The target is a HIT domain-containing protein from Candidatus Woesearchaeota, possibly one domain of a longer chain, and the binder is a nanobody.

Target sequence: MKDPYAHLNIRSFTFWDLYLHEQQYPYVGRSYAWAKRDANTVLEITAQEREELYTLIIPAWWKVLKQLFNPDRPNIACFGNEAPHLHYHLIPRYRHNVFVQGIPFTDPKPDKNYAPYEKRVLPVEVLCHIKEEMQSTIEKIVEELVSSQGDKTSFK

Starting nanobody: QVQLQESGGGLVQPGGSLRLSCSASGSIFSKLSIGWYRQALGKQRELVANISSRGYTYYIDSVKGRFTISRDNAKNMVYLQMNSLKPEDTAVYFCNAQPAFYVERDDSGSYWGQGTQVTVSS

Predicted complex (target, then binder):
């Protein structure tokens, strides 16, 4: 079966794929980490999956967003109601506007739950532009994080 | 450095039309998103229409179907064709230029013109 979201894949990792979420407004850079293994709930997560997600993927995602859009706070959640598969939502919250191709993205209530929010359909070209910028930015950040982790584990 | 100059404002009757022009100095014009904002007396400045460097257009709901934004990168020009004008369209109209991703908190790379007055009155 063809992956209908392949055009939104930011980066593949060992145990997860990182995708740009198609509902970008108002949280530019909103993403999700999708487990490669056929797993259902967070209760099935392995130690290796947890380690990669929390020590590499989430930090890399946040550093990419800080560089590109300067968000204020990450919201990290694992639900699975609509898509019963192990995945994590990565939702950046903003106390300022970010303009994407001149369109203002305004987080309406940064002190409150991310939902509900005004949903806007964005052109695929806008989504692809955001994804491409995140793709081009994340590789160096991942390299730096992996190098830093190796250095830490190498010293006693 | 980008300098922006608006022109084409004036007095017009309700239902009339005006065409605003924004000319830009500088070689990076084709890489910028260009927007028209307006500020009515006593009101905050609001986005009206925007055209990205790649030609994607955006309009606020109150002007959709009446206003058309376009750009000519060879001439470093952006135009706002305003049709079916209403008294509530009365404002100073400003041209704005930004990179494709602009973070409002770090105000660098955003440029404004001086504005042109549009008055719609009977």
């Amino acid at each position: 079966m063809k992956d209908p979201y392949a055009h939104l894949n930011i980066r593949s990792f060992t145990f997860w794929d990182l995708y740009l979420h198609e509902q970008q407004y108002p949280y530019v850079g909103r993403s999700y980490a999708w487990a490669k293994r056929d797993a259902n709930t967070v209760l099935e997560i392995t130690a290796q999956e947890r380690e990669e997600l929390y020590t590499l993927i989430i930090p890399a995602w946040w550093k990419v967003l800080k560089q590109l859009f300067n968000p204020d706070r990450p919201n990290i959640a694992c639900f699975g109601n609509e898509a019963p598969h192990l995945h994590y939502h990565l939702i950046p919250r903003y106390r300022h506007n970010v303009f994407v191709q001149g369109i203002p993205f305004t987080d309406p209530k940064p002190d409150k739950n991310y939902a509900p929010y005004e949903k806007r359909v964005l052109p695929v070209e806008v989504l692809c532009h955001i994804k491409e910028e995140m793709q081009s930015t994340i590789e160096k950040i991942v390299e730096e994080l992996v190098s830093s982790q190796g250095d830490k584990t190498s010293f006693k | 450095q980008v300098q922006l100059q608006e022109s084409g404002g004036g007095l017009v009757q309700p239902g009339g039309s005006l065409r605003l022009s924004c000319s830009a100095s500088g070689s990076i014009f084709s890489k910028l998103s260009i927007g028209w904002y307006r500020q009515a007396l006593g009101k905050q400045r609001e986005l009206v229409a925007n055209i990205s460097s790649r030609g994607y257009t955006y309009y606020i709901d109150s002007v959709k179907g009446r206003f058309t934004i376009s750009r000519d990168n060879a001439k470093n020009m952006v135009y706002l064709q305003m049709n079916s004008l209403k008294p509530e369209d009365t404002a100073v109209y400003f041209c704005n230029a930004q990179p494709a991703f602009y973070v409002e908190r770090d105000d660098s790379g955003s440029y404004w013109g001086q504005g042109t007055q549009v008055t719609v009155s009977s």

The site centres on the target's H96–P104 stretch of strand and loop, flanked by F69, N70, D72 and residues from R120 to E133. The nanobody meets it mainly through CDR2 and CDR3, numbered sequentially along the chain. Every structure here, and every gain, loss or tie, is computed rather than measured. Each round is compared with the parent sequence, the best design up to that point.

## Round 1

Q: What does N50S + Y102D + R105K do?

A: It underperforms badly in silico, with no reliable pose. In the parent, CDR2's N50 hydrogen-bonds to target Q101's backbone. In CDR3, Y102 pairs backbones with target F99 and rests against it, while R105 engages target D72 and H96. No single change can be blamed.

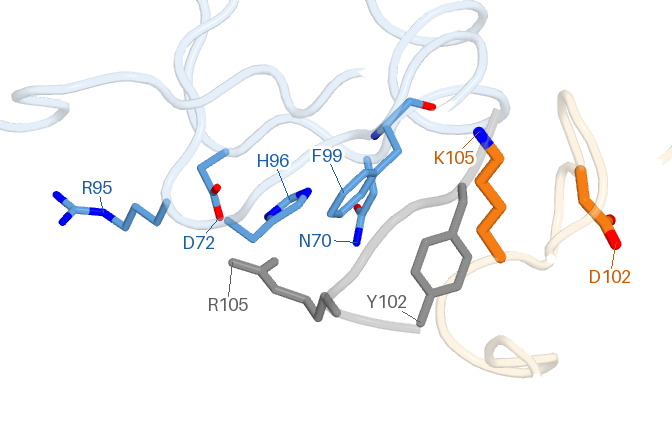
Y102D + R105K, overlaid on the parent's pose near target D72, H96 and F99, with old side chains gray, new ones orange and target residues blue. In every panel, a dashed line is a polar contact in that particular model; the description keeps to bonds found in a majority of the models.

## Round 2

Q: How does Y56F in CDR2 fare?

A: Predicted binding is about unchanged. Tyrosine lies against target I103, P123 and V126, and phenylalanine against P123, E125 and V126. The hydroxyl seems dispensable, and the parent stays.

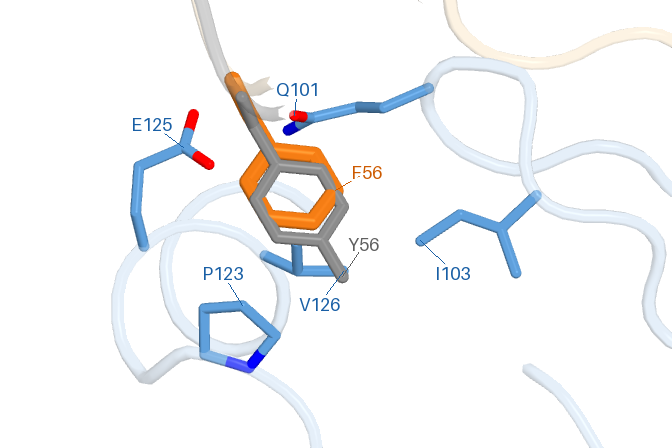
Y56F near target I103, P123, E125 and V126.

## Round 3

Q: What about Y56E?

A: It is predicted to weaken binding sharply. The model cannot place the binder with confidence. A carboxylate probably suits neither the nonpolar target residues that tyrosine covered nor the nearby acidic E125.

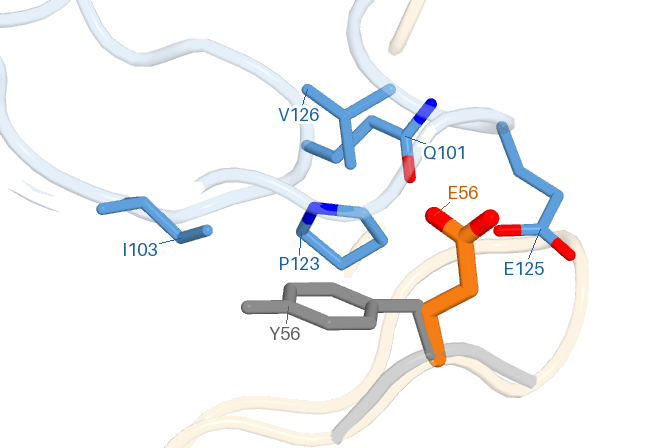
Y56E overlaid on the parent's pose, beside target I103, P123, E125 and V126.

## Round 4

Q: What follows from D106N in CDR3?

A: The computed result is a tie, so the parent stays. Both side chains only graze target N70, suggesting that this peripheral charge matters little.

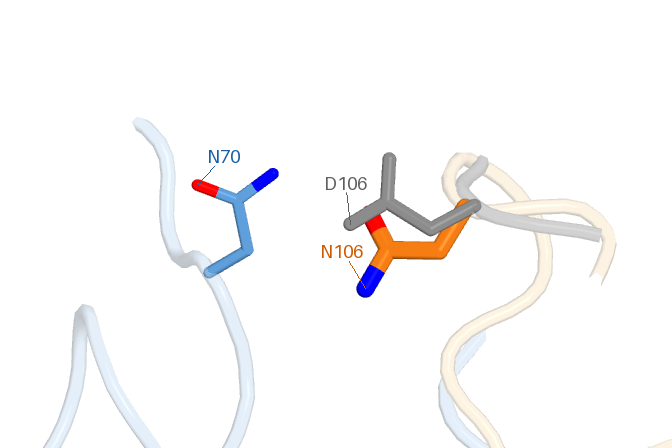
D106N beside target N70.

## Round 5

Q: How does S33T in CDR1 compare?

A: It outperforms the parent by a wide margin in silico and is carried forward. Serine and threonine both merely brush target Q101 and G102, so direct contact does not explain the gain.

Nearby, binder N50 moves its hydrogen bond from the backbone of target Q101 to that of G102. Binder Y58 gains contact with target P104, and binder Y56 leaves target V126. The added methyl may subtly reseat the nanobody.

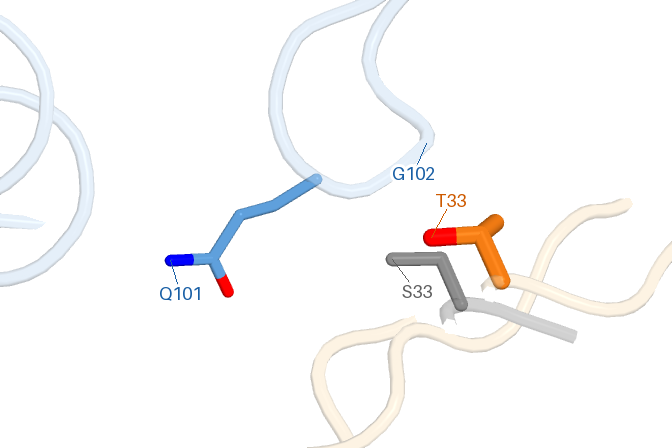
S33T near target Q101 and G102.

## Round 6

Q: What does R54L + Q98M + F101I do?

A: The trio is predicted to strengthen binding and joins S33T in the parent sequence. In CDR2, L54 settles against target Q101, which arginine hardly reached. In CDR3, M98 retains contact with target F99, while I101 keeps target F69, H129 and E133 but gives up V100. Binder Y56 also gains a hydrogen bond to target E125.

Methionine may suit the F99 ring better than polar glutamine does, but this round cannot apportion credit.

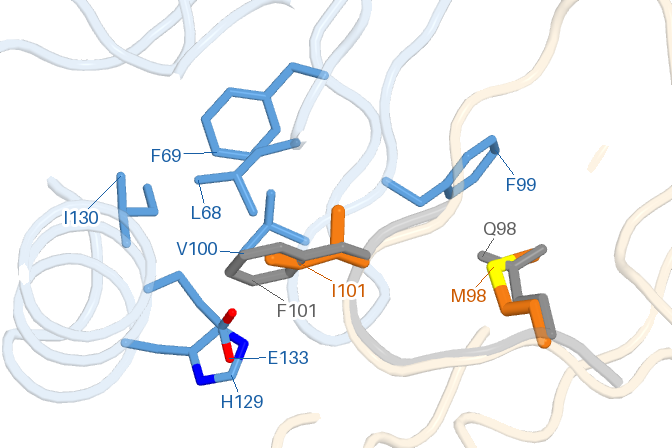
F101I + Q98M near target F69, F99, V100, H129 and E133.

## Round 7

Q: What is the effect of A100Y in CDR3?

A: This variant is predicted to bind more weakly. Tyrosine keeps alanine's backbone hydrogen bond with target Q101 and adds packing and a hydrogen bond to target E133. However, binder I101 loses target H129, and binder R105 loses its hydrogen bond to target H96. The bulky ring may displace the rest of the loop.

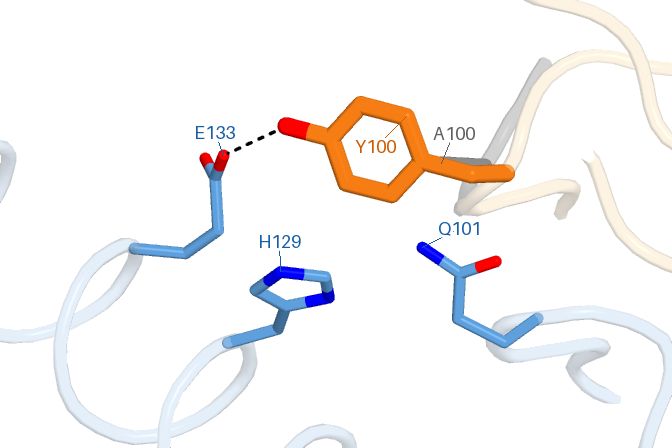
A100Y near target Q101, H129 and E133.

## Round 8

Q: How does R105P fare?

A: Predicted binding weakens greatly. Arginine forms a salt bridge with target D72 and both touches and hydrogen-bonds to H96, whereas proline makes no lasting contact. Binder Y56 also loses its packing against target E125. The lost contacts need not be the cause: proline restricts the backbone and removes its NH, which may distort CDR3.

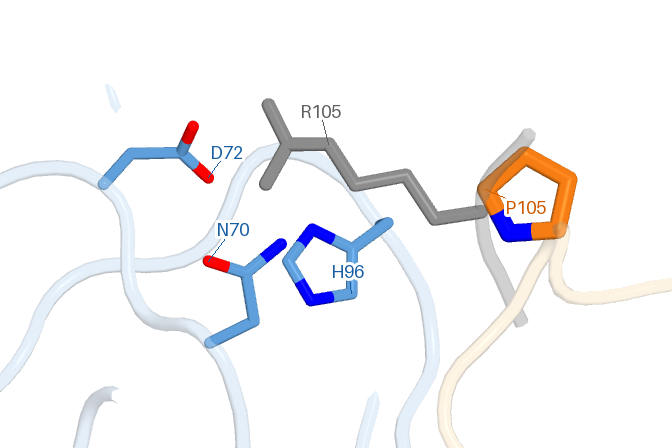
R105P near target N70, D72 and H96.

## Round 9

Q: What happens with Y56I?

A: It is predicted to bind more tightly and becomes the parent sequence. Tyrosine touched target P123 and E125, hydrogen-bonding to the latter. Isoleucine instead lies against target Q101 and I103. A compact, branched hydrocarbon on this central stretch appears to be worth more than the outlying hydrogen bond.

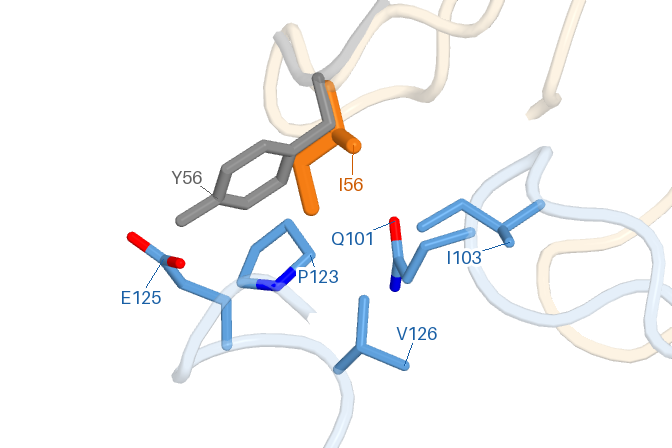
Y56I among target Q101, I103, P123 and E125.

## Round 10

Q: What does V103E in CDR3 do?

A: It underperforms heavily in silico. Valine sits against target F69, while the glutamate variant yields no trustworthy pose. Holding a charge against that aromatic surface would probably cost hydration with little in return.

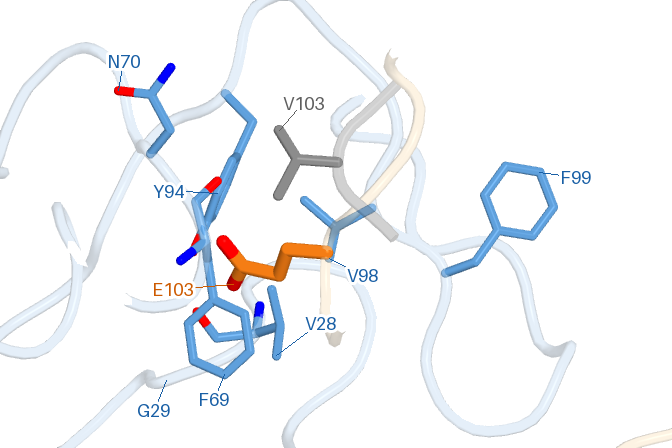
V103E overlaid on the parent's pose, near target F69, N70, V98 and F99.

## Round 11

Q: How does A100V + I101N + R105Y compare?

A: The combination is predicted to weaken binding. Binder V100 keeps the backbone bond with target Q101 and adds packing there. N101 still touches target F69 but swaps packing on H129 and E133 for hydrogen bonds. Y105 stays against target H96 and hydrogen-bonds to N70, losing the bonds to D72 and H96.

The new polar contacts may not repay the cost of shedding water, though no change is isolated.

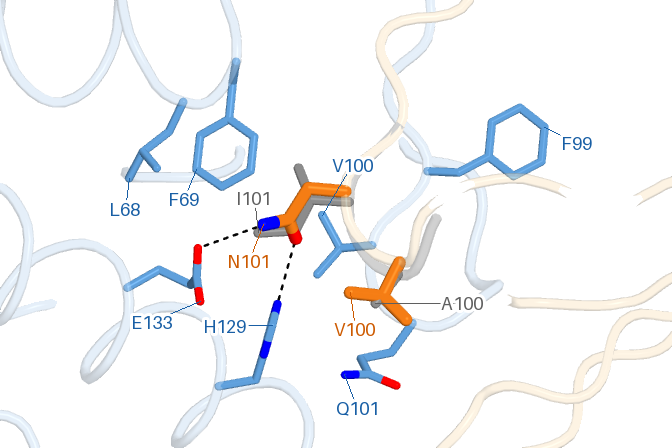
I101N + A100V near target F69, Q101, H129 and E133.

## Round 12

Q: What comes of A100P?

A: It performs on a par with the parent in silico and is not kept. The backbone hydrogen bond with target Q101 survives, presumably through the binder's carbonyl, since proline has no NH. A small ring apparently fits where tyrosine's did not.

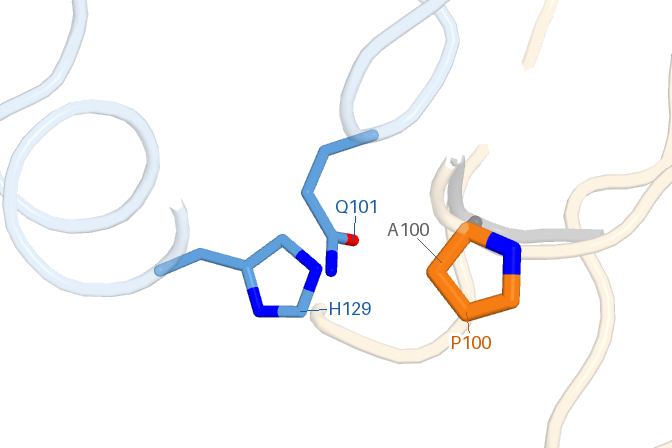
A100P near target Q101 and H129.

## Round 13

Q: What about I101V?

A: Predicted binding holds steady, and isoleucine stays. Valine retains target F69 but no longer reaches H129 or E133, and binder R105 loses its hydrogen bond to target H96. Nonpolar contact with F69 may be this position's main job.

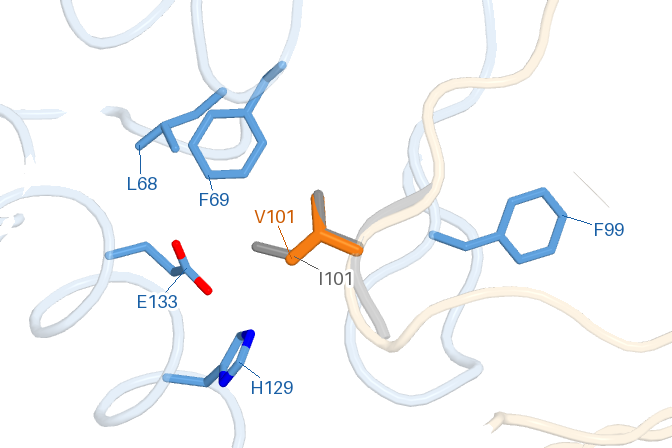
I101V near target F69, H129 and E133.

## Round 14

Q: What does the reversion L54R do?

A: It makes no clear difference in silico, so leucine remains. Leucine rests on target Q101, while arginine only skims Q101 and E125. This suggests that round 6 owed more to its CDR3 changes, although the parent has since changed at position 56.

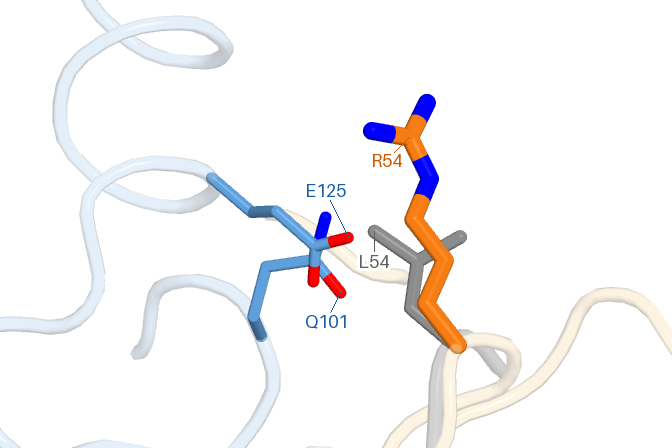
L54R near target Q101 and E125.

## Round 15

Q: How does Y58F in CDR2 fare?

A: The two designs are level in silico, and tyrosine stays. Either ring lies against target P104, and binder I56 picks up target P123 in the variant. The ring seems to matter more than its hydroxyl.

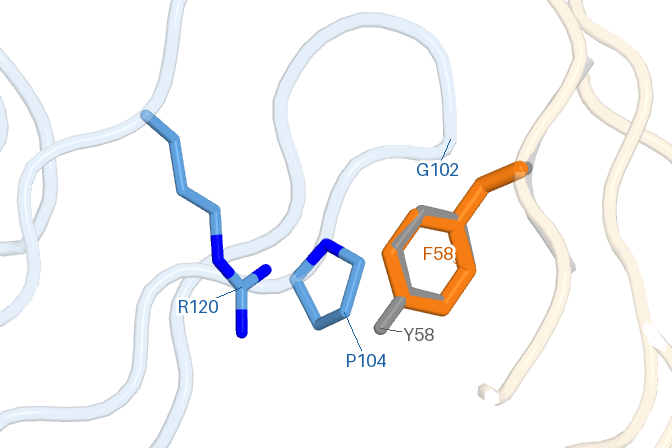
Y58F near target G102, P104 and R120.

## Round 16

Q: What follows from I101N + Y102L + R105H?

A: The variant is predicted to bind far more weakly. N101 again trades packing for hydrogen bonds to target H129 and E133. L102 keeps the backbone pairing with target F99 but loses packing against it, as does binder E104. H105 touches target H96 without arginine's salt bridge or hydrogen bond.

Uncovering F99 is a plausible cost. I101N also appeared in round 11, but neither round separates it from its partners.

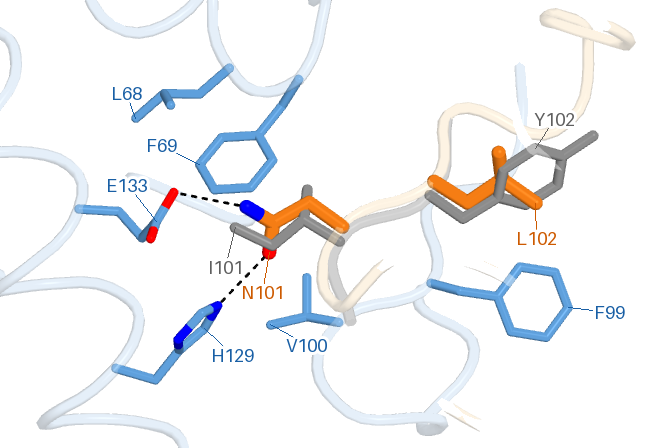
I101N + Y102L near target F69, F99, H129 and E133.

## Round 17

Q: What is the effect of R105N?

A: It is predicted to bind about as well as the parent, which is retained. Asparagine makes no persistent target contact, so arginine's bonds to target D72 and H96 appear dispensable. That points to backbone disruption as the likelier reason for proline's result in round 8.

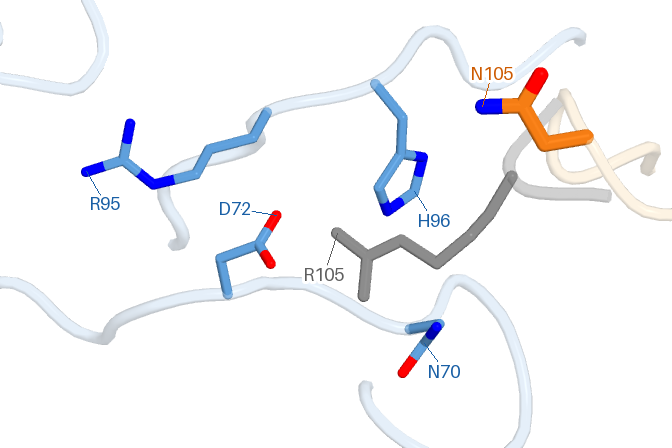
R105N near target N70, D72 and H96.

## Round 18

Q: What does Y58R do?

A: It strongly underperforms in silico. Arginine keeps target P104, adds I103 and hydrogen-bonds to the backbone of G102. Binder S53 and L54 gain hydrogen bonds to target Q101, and binder I56 shifts from target Q101 to P123. Framework L47 loses target P104.

The contacts alone do not explain so large a drop. Replacing a flat ring with a flexible, charged chain near target R120 may be the cost.

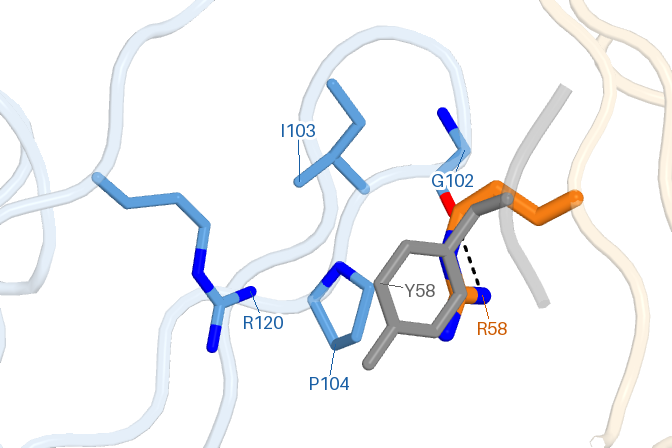
Y58R near target G102, I103, P104 and R120.

## The resulting design

The best design comes from round 9 and carries S33T + R54L + Y56I + Q98M + F101I. It far outperforms the starting nanobody in silico, with a confidently modelled interface.

Final sequence: QVQLQESGGGLVQPGGSLRLSCSASGSIFSKLTIGWYRQALGKQRELVANISSLGITYYIDSVKGRFTISRDNAKNMVYLQMNSLKPEDTAVYFCNAMPAIYVERDDSGSYWGQGTQVTVSS

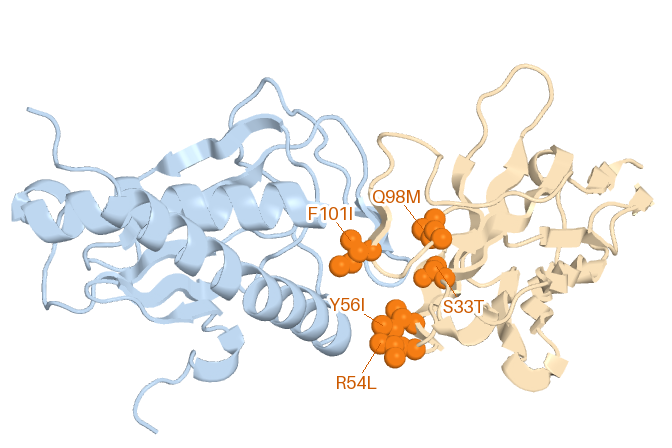
The final complex, with the target pale blue, the binder pale orange and side chains that differ from the start as orange spheres.

## What this target wants

The predictions favor a CDR3 whose positions 100, 102 and 104 pair backbones with target Q101, F99 and N97, surrounded by nonpolar packing. Binder M98, Y102 and E104 cover target F99, though none was varied alone. Target F69 is best met by isoleucine or valine at 101 and valine at 103. Position 100 suits a small residue, alanine or proline.

Along target Q101–P104, the models prefer threonine at binder position 33, isoleucine at 56 and an aromatic ring at 58, with N50 and S52 supplying hydrogen bonds and L47 adding packing. Positions 54 and 106 tolerate the alternatives tried, and 105 can do without its salt bridge.

The predictions disfavor glutamate at 56 or 103, arginine at 58, tyrosine at 100 and proline at 105. Asparagine at 101 is suspect, but only from combined changes. Extra hydrogen bonds did not reliably improve predicted binding, so preserving loop shape and nonpolar fit looks the better priority.